The target, a SprT-like family protein from Algoriphagus: MGDFRYRRDRSIQTITINGDLNPYQFLLTFIHEVAHLHTFLNFGIEIAPHGQEWKQTFQKLISPLLSVQVFPRDLLIPLQRHMRAPKASSAQDLFLMKEMSKYDLQKDLEANSFLSDLQLGITFELEGRVFKKGETRRTRVLCEEIKTGKKYLITHLAKVKVIE

The starting 69-residue minibinder: MKSFEEVAKELDKIFGPELVAIALEFIAKEFESEGRDETSFILIVETKDEVYEFLILIKNGEPEAKRLN

The predicted pose of the binder on its target:
């Protein structure tokens, strides 16, 4: 999603962001990485990267952006909840990530359900292949491809088209 | 000034209109409120098709930007 890099041999730091993010994922990721830059400028490299200094900086930078002028109203509650105890990676906040992924415009007509939300045994389509949902193992779901009978581990955050 | 508008247009194509500009303006004001006259960083945006490299400069609470590639 994003990355902040300090280089001892460089006077300028680098933030890298995945360009395939939706607008709200980008904004959250961007502020996360700017918080690393700001923390580095204020406190140097000797503090924990996701310690209290980073958390306070992240909260300070994002606070003026937590409004309906910037984020849709249905994201504000998940964001405020996330900001009470920010994790080292926003991808670890599965509830927030599921809510944000609803704004992935490229996928809104065909694949409209998260694999995590389906009942065991439901048949679904993913990327033109048909699977049956099996056992969930933390963040992965064991799924059987109907055509081949082979089993695969698929992320529980995969967006799929329910067949039955 | 002109460079910032051009960079904002390119980022709008990637992420959506006005969110990047809004974020940079708020970040710039926060940096100024903490007494930082000038801050810069390189922003790399990696898409499936290409890699964008931008120089972002925040000067006296105002963001500036320039595409490097």
């Amino acid at each position: 999603m994003g990355d902040f890099r300090y280089r001892r041999d460089r006077s300028i730091q680098t933030i890298t962001i995945n360009g395939d993010l939706n607008p709200y994922q980008f904004l959250l990721t961007f502020i996360h990485e700017v918080a690393h830059l700001h923390t580095f400028l204020n406190f140097g490299i000797e503090i924990a990267p996701h310690g209290q200094e980073w958390k306070q900086t992240f909260q300070k930078l994002i606070s003026p952006l937590l409004s309906v002028q910037v984020f849709p109203r249905d994201l504000l509650i998940p964001l405020q909840r996330h900001m009470r105890a920010p994790k080292a990676s926003s991808a670890q906040d599965l509830f927030l990530m599921k809510e944000m992924s609803k704004y992935d415009l490229q996928k809104d007509l065909e694949a409209n359900s998260f694999l995590s939300d389906l009942q065991l045994g439901i048949t679904f389509e993913l990327e033109g292949r048909v699977f049956k949902k099996g056992e969930t193992r933390r963040t992965r779901v064991l799924c059987e491809e109907i055509k081949t009978g082979k089993k695969y581990l698929i992320t529980h955050l995969a967006k799929v088209k329910v067949i039955e | 000034m002109k460079s910032f508008e051009e960079v904002a247009k390119e980022l709008d194509k990637i992420f959506g209109p006005e969110l990047v500009a809004i974020a940079l303006e708020f970040i710039a004001k926060e940096f100024e409120s903490e007494g930082r006259d000038e801050t810069s960083f390189i922003l790399i945006v990696e898409t499936k098709d290409e890699v964008y490299e931008f120089l972002i400069l925040i000067k006296n609470g105002e963001p500036e930007a320039k595409r490097l590639n």

The site had two parts. The binder's first strand paired with the target's edge strand through backbone hydrogen bonds from Gln13 to Gly19. Its second helix and neighboring loops covered a largely nonpolar helical surface, including target Phe26, Phe30, Val34 and Leu65, bordered by polar His38, Asn42 and Lys60.

All structures and binding effects here were model predictions, and experiments might disagree. Binder residues are spelled out, while three-letter names denote target residues. Each variant was made from the reference, the best design up to then.

The first variant changed phenylalanine 15 to leucine and phenylalanine 26 to leucine. The former had touched target Gly19 and Phe26, the latter Pro64 and Leu65. Placed in the reference, these replacements left predicted binding where it was. The leucines kept those contacts except Gly19, suggesting that neither ring was essential.

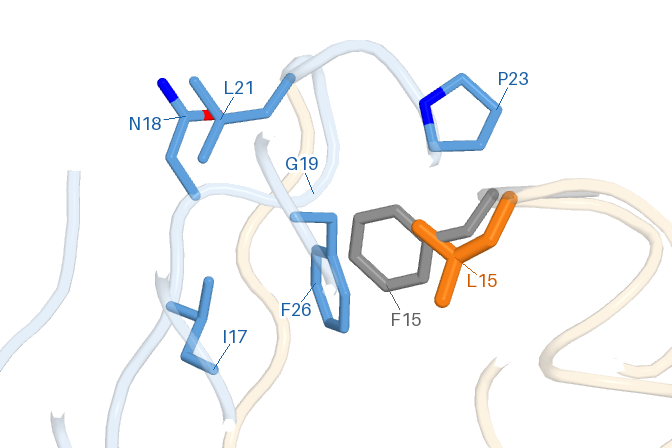
Phenylalanine 15 to leucine near target Gly19 and Phe26, with the old side chain gray, the new one orange and target residues blue. Throughout, dashed lines are the polar contacts of just the one model drawn; the text goes by what most predictions agree on, which may be fewer bonds.

Leucine 19 to lysine came with phenylalanine 26 to isoleucine. The leucine had rested on Pro23 and Tyr24, the phenylalanine on Pro64 and Leu65. This variant was expected to keep the reference's affinity. Lysine lay along Tyr24, Leu27 and Val70, its hydrocarbon stem probably substituting for leucine, while isoleucine held the ring's contacts.

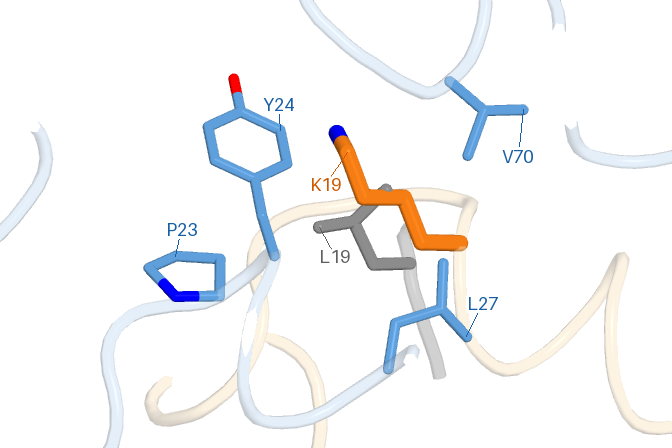
Leucine 19 to lysine beside target Pro23, Tyr24, Leu27 and Val70.

Leucine 19 to isoleucine, facing Pro23 and Tyr24, was paired with alanine 23 to isoleucine, facing target Phe30. Against the reference, the variant tied on predicted affinity. Position 19 kept its partners and position 23 added target Phe26, but valine 20 and leucine 24 lost their aromatic contacts. The added bulk seemed merely to redistribute packing.

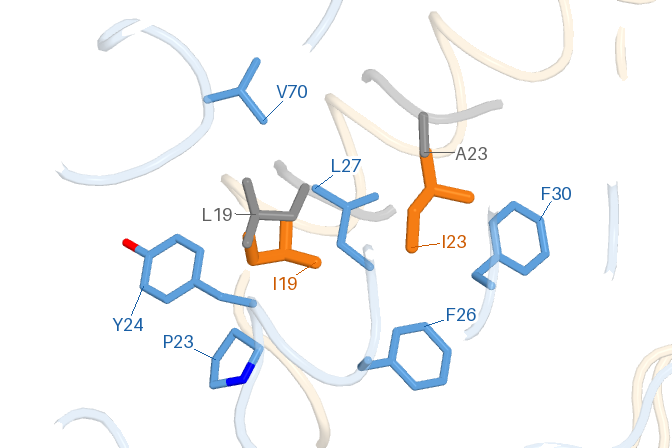
Leucine 19 to isoleucine and alanine 23 to isoleucine, with target Pro23, Tyr24, Phe26 and Phe30.

Next came phenylalanine 26 to glutamine, over Pro64 and Leu65, and threonine 47 to serine, against Gly19. Modelled binding stayed unchanged. Both new residues kept the old contacts, so position 26 appeared to tolerate even a polar side chain.

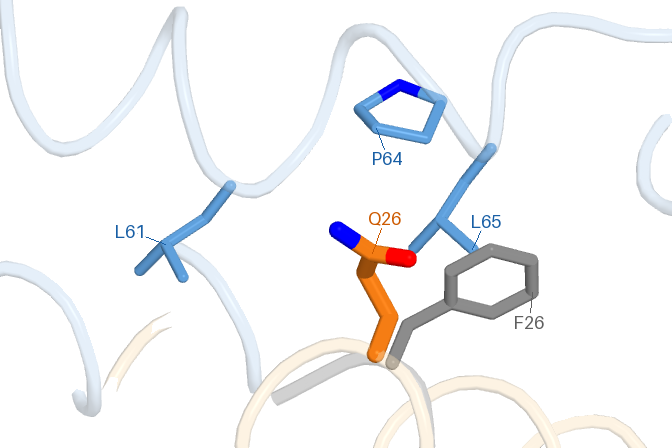
Phenylalanine 26 to glutamine beside target Pro64 and Leu65.

Arginine 36 to leucine was combined with isoleucine 58 to leucine. The loop arginine had leaned on Leu41 and hydrogen-bonded to its backbone and to Asn42; the isoleucine, in the second strand, had no lasting target contact. The variant was predicted to gain affinity and became the reference. Leucine 36 gave up the hydrogen bonds and nestled against His38 and Leu41, which threonine 39 now also touched. A shorter, uncharged residue may have suited this spot, although position 58, still without contact, could have contributed through the fold.

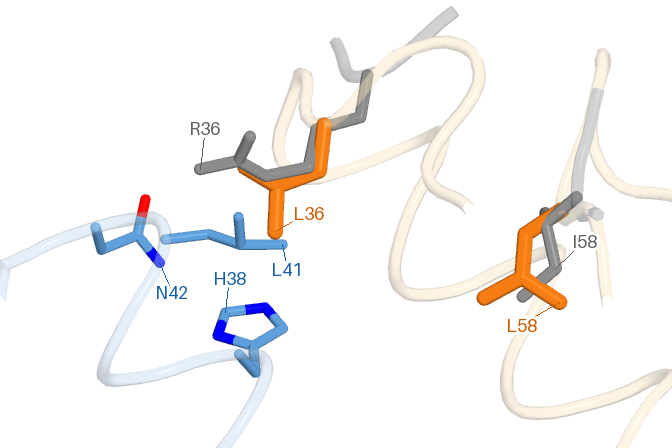
Arginine 36 to leucine and isoleucine 58 to leucine, with target His38, Leu41 and Asn42.

Glutamate 30 to aspartate accompanied valine 45 to isoleucine. The glutamate had lain against Lys60 and Leu61, while the valine only grazed Ile17 and Gly19. Computed affinity matched the updated reference. Aspartate formed a salt bridge with Lys60 and a hydrogen bond with His38, and isoleucine reached target Phe26. The contacts did not explain why no gain followed.

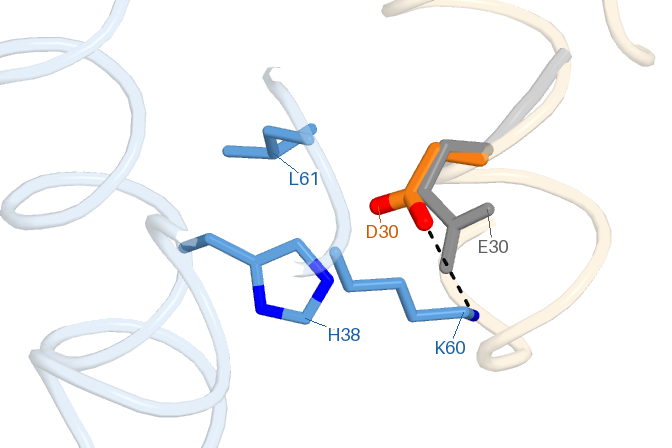
Glutamate 30 to aspartate among target His38, Lys60 and Leu61.

Glutamate 34 to threonine and leucine 36 to asparagine altered a salt bridge partner of Lys60 and a residue resting on His38 and Leu41. Together they left predicted binding unmoved. Threonine hydrogen-bonded to His38 and asparagine to Asn42, plausibly compensating for the lost interactions. Position 36 thus did not seem strictly to require a nonpolar residue.

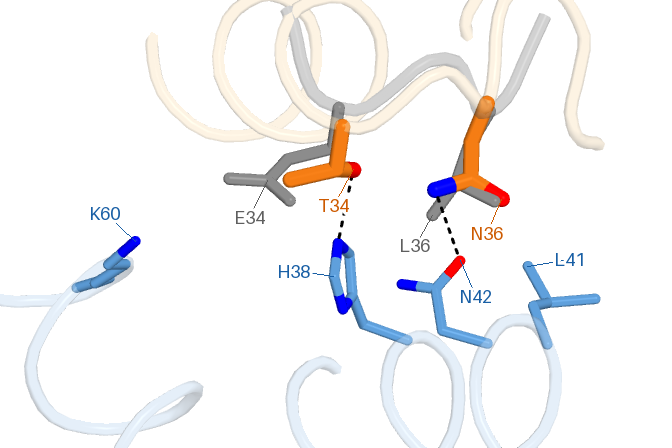
Glutamate 34 to threonine and leucine 36 to asparagine, with target His38, Leu41, Asn42 and Lys60.

Phenylalanine 15 to leucine and leucine 19 to lysine then returned as a pair. The ring had touched Gly19 and target Phe26, the leucine Pro23, Tyr24 and Val70. The variant was expected to retain the reference's affinity. Leucine 15 kept target Phe26, while lysine kept Val70 and hydrogen-bonded to the Gln69 backbone, perhaps offsetting its reduced packing.

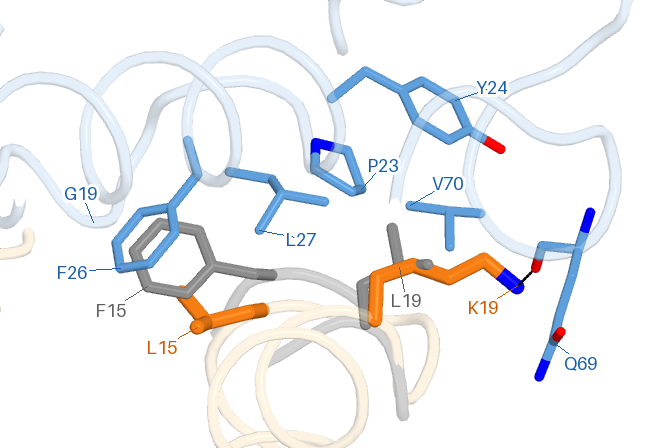
Leucine 19 to lysine and phenylalanine 15 to leucine, with target Gly19, Phe26, Gln69 and Val70.

Leucine 24 to tyrosine, against target Phe30, was joined by valine 45 to tryptophan, where valine had brushed Ile17 and Gly19. The variant lost on predicted affinity and was dropped. Tyrosine stayed on Phe30, and tryptophan pressed against Ile17, Gly19 and target Phe26, but binder positions 14 and 15 left Gly19 and glutamate 46 left Thr16. Crowding was a plausible cause, although neither replacement was tested alone.

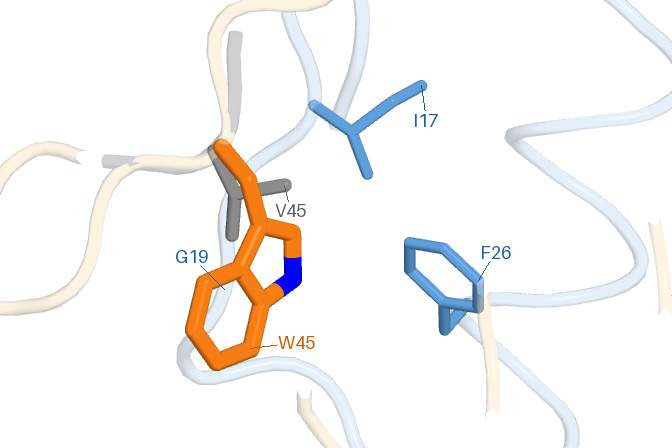
Valine 45 to tryptophan beside target Ile17, Gly19 and Phe26.

Phenylalanine 15 to valine came with glycine 16 to alanine. In this loop, the ring had touched Gly19 and target Phe26, while glycine had no persistent partner. The replacements shifted predicted binding favorably, and both were carried into a new reference. Both new residues met Pro23, valine kept target Phe26, and isoleucine 14 moved from Gly19 to Phe26. The smaller valine may have let the loop settle, and alanine may have stiffened it while adding a methyl contact; their shares could not be separated.

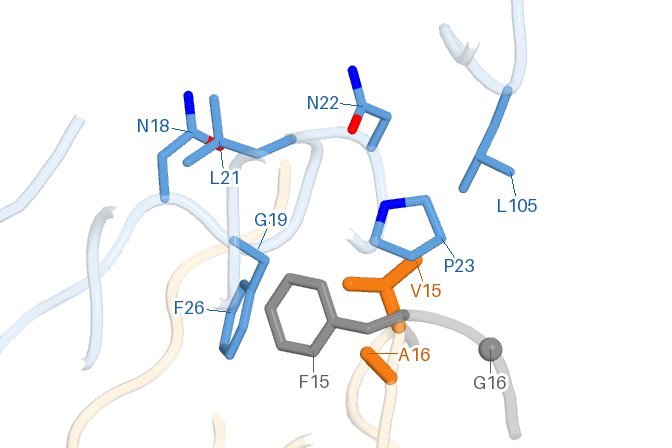
Phenylalanine 15 to valine and glycine 16 to alanine, with target Gly19, Pro23 and Phe26.

Valine 20 to methionine, against target Phe26 and Phe30, was paired with isoleucine 44 to lysine. The isoleucine had covered Thr14 and Thr16, its backbone bonded to Ile15 and Ile17. Affinity was predicted to hold steady. Both positions kept their partners, probably because methionine remained nonpolar and strand pairing relies on backbone atoms.

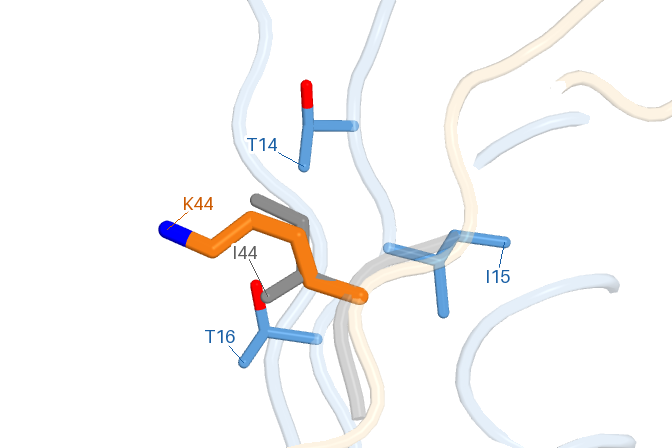
Isoleucine 44 to lysine across from target Thr14, Ile15 and Thr16.

Phenylalanine 31 to serine accompanied lysine 48 to threonine. The ring had covered Val34, Leu37 and His38, and the lysine's backbone had bonded to Asp20. The variant tied with the reference in the predictions. Serine hydrogen-bonded to His38 and threonine added a side-chain bond to Asp20, possibly balancing the lost packing.

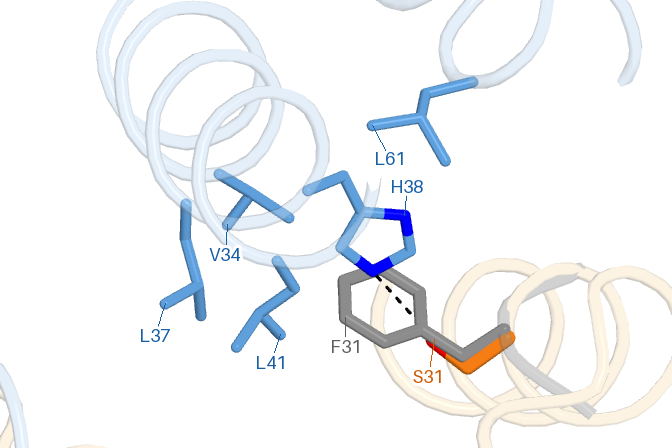
Phenylalanine 31 to serine near target Val34, Leu37 and His38.

Phenylalanine 31 to threonine replaced the same ring, alongside glutamate 34 to glutamine, where glutamate had touched His38 and paired with Lys60. Computed binding did not shift. Threonine bonded to His38 and glutamine to Asn42, suggesting that this border accepted alternative polar arrangements.

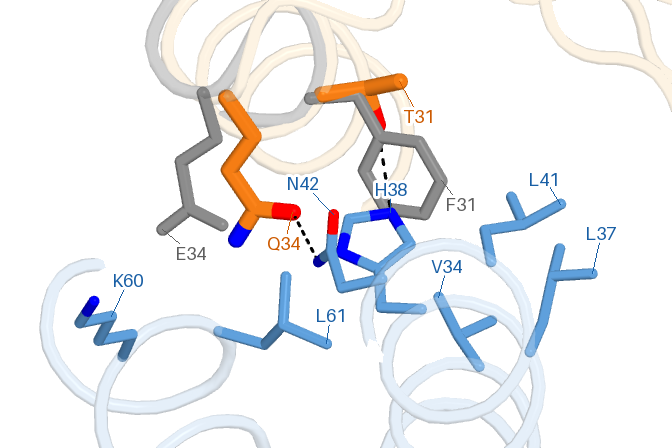
Phenylalanine 31 to threonine and glutamate 34 to glutamine, with target His38, Asn42 and Lys60.

Valine 15 to isoleucine, facing Pro23 and target Phe26, came with phenylalanine 31 to isoleucine, over Val34, Leu37 and His38. The variant was expected to keep the reference's affinity. Isoleucine 15 traded Pro23 for Gly19, and isoleucine 31 retained only His38. Neither the ring nor valine's exact shape appeared necessary.

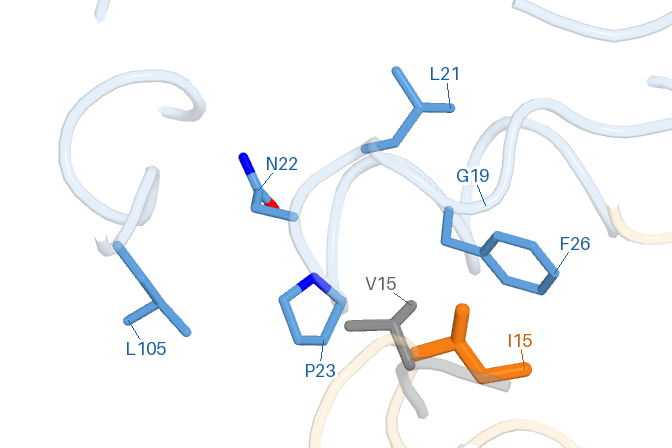
Valine 15 to isoleucine near target Gly19, Pro23 and Phe26.

Glutamate 30 to glutamine, beside Lys60 and Leu61, was combined with isoleucine 44 to valine, over Thr14 and Thr16. Predicted affinity came out level. Glutamine kept only Leu61, and valine lost Thr14 but preserved the backbone bonds, which likely mattered more.

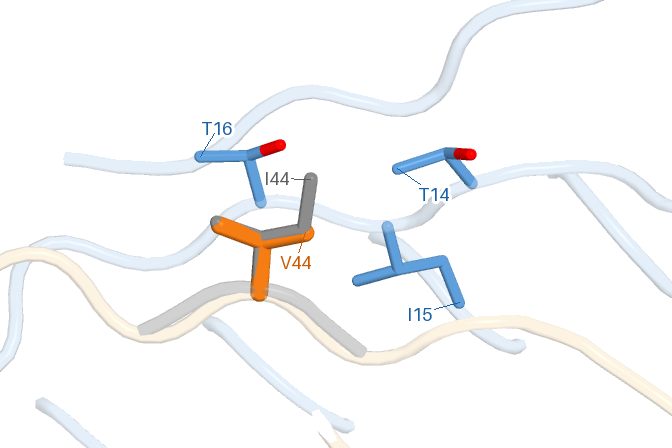
Isoleucine 44 to valine opposite target Thr14, Ile15 and Thr16.

Alanine 16 to valine, against Pro23, was paired with lysine 48 to asparagine, at the backbone bond to Asp20. Modelled binding stayed where it was. Both contacts persisted, but valine 15 left Pro23, so the larger neighbor perhaps only rearranged the loop.

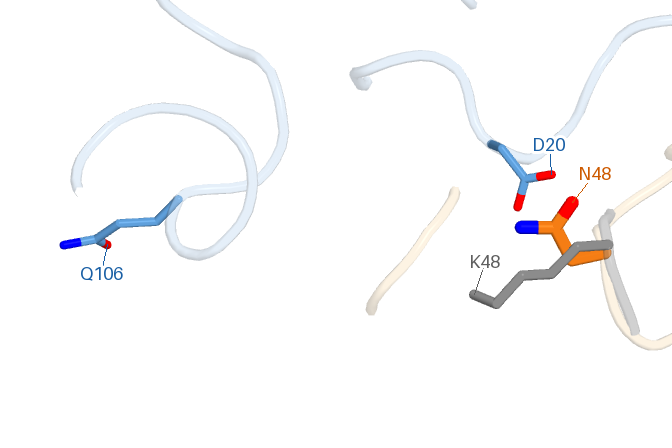
Lysine 48 to asparagine with target Asp20 and Gln106.

The best design overall carried arginine 36 to leucine, isoleucine 58 to leucine, phenylalanine 15 to valine and glycine 16 to alanine. It was predicted to bind far better than the start, with a confidently modelled interface.

Its sequence: MKSFEEVAKELDKIVAPELVAIALEFIAKEFESEGLDETSFILIVETKDEVYEFLILLKNGEPEAKRLN

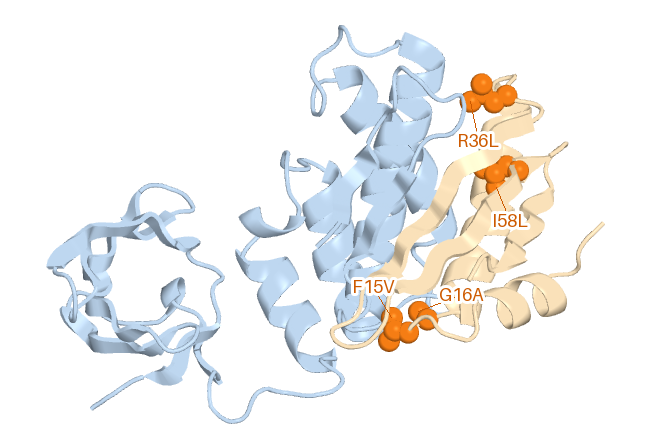
The final complex, with the target pale blue, the binder pale orange and side chains differing from the start as orange spheres.

The predictions favored a binder that paired positions 42, 44 and 46 with the target's edge strand and covered the adjoining surface with nonpolar residues at 20, 24, 27, 41 and 43, though several of these were never varied. They favored compact nonpolar side chains at 15 and 16, against target Pro23 and Phe26, and leucine over arginine at 36, together with leucine at 58. Positions 19, 26, 31 and 44 accepted polar or nonpolar residues, and the acids at 30 and 34 were each replaceable. The combination to avoid was large aromatic residues at 24 and 45, where extra bulk came with weaker predicted binding.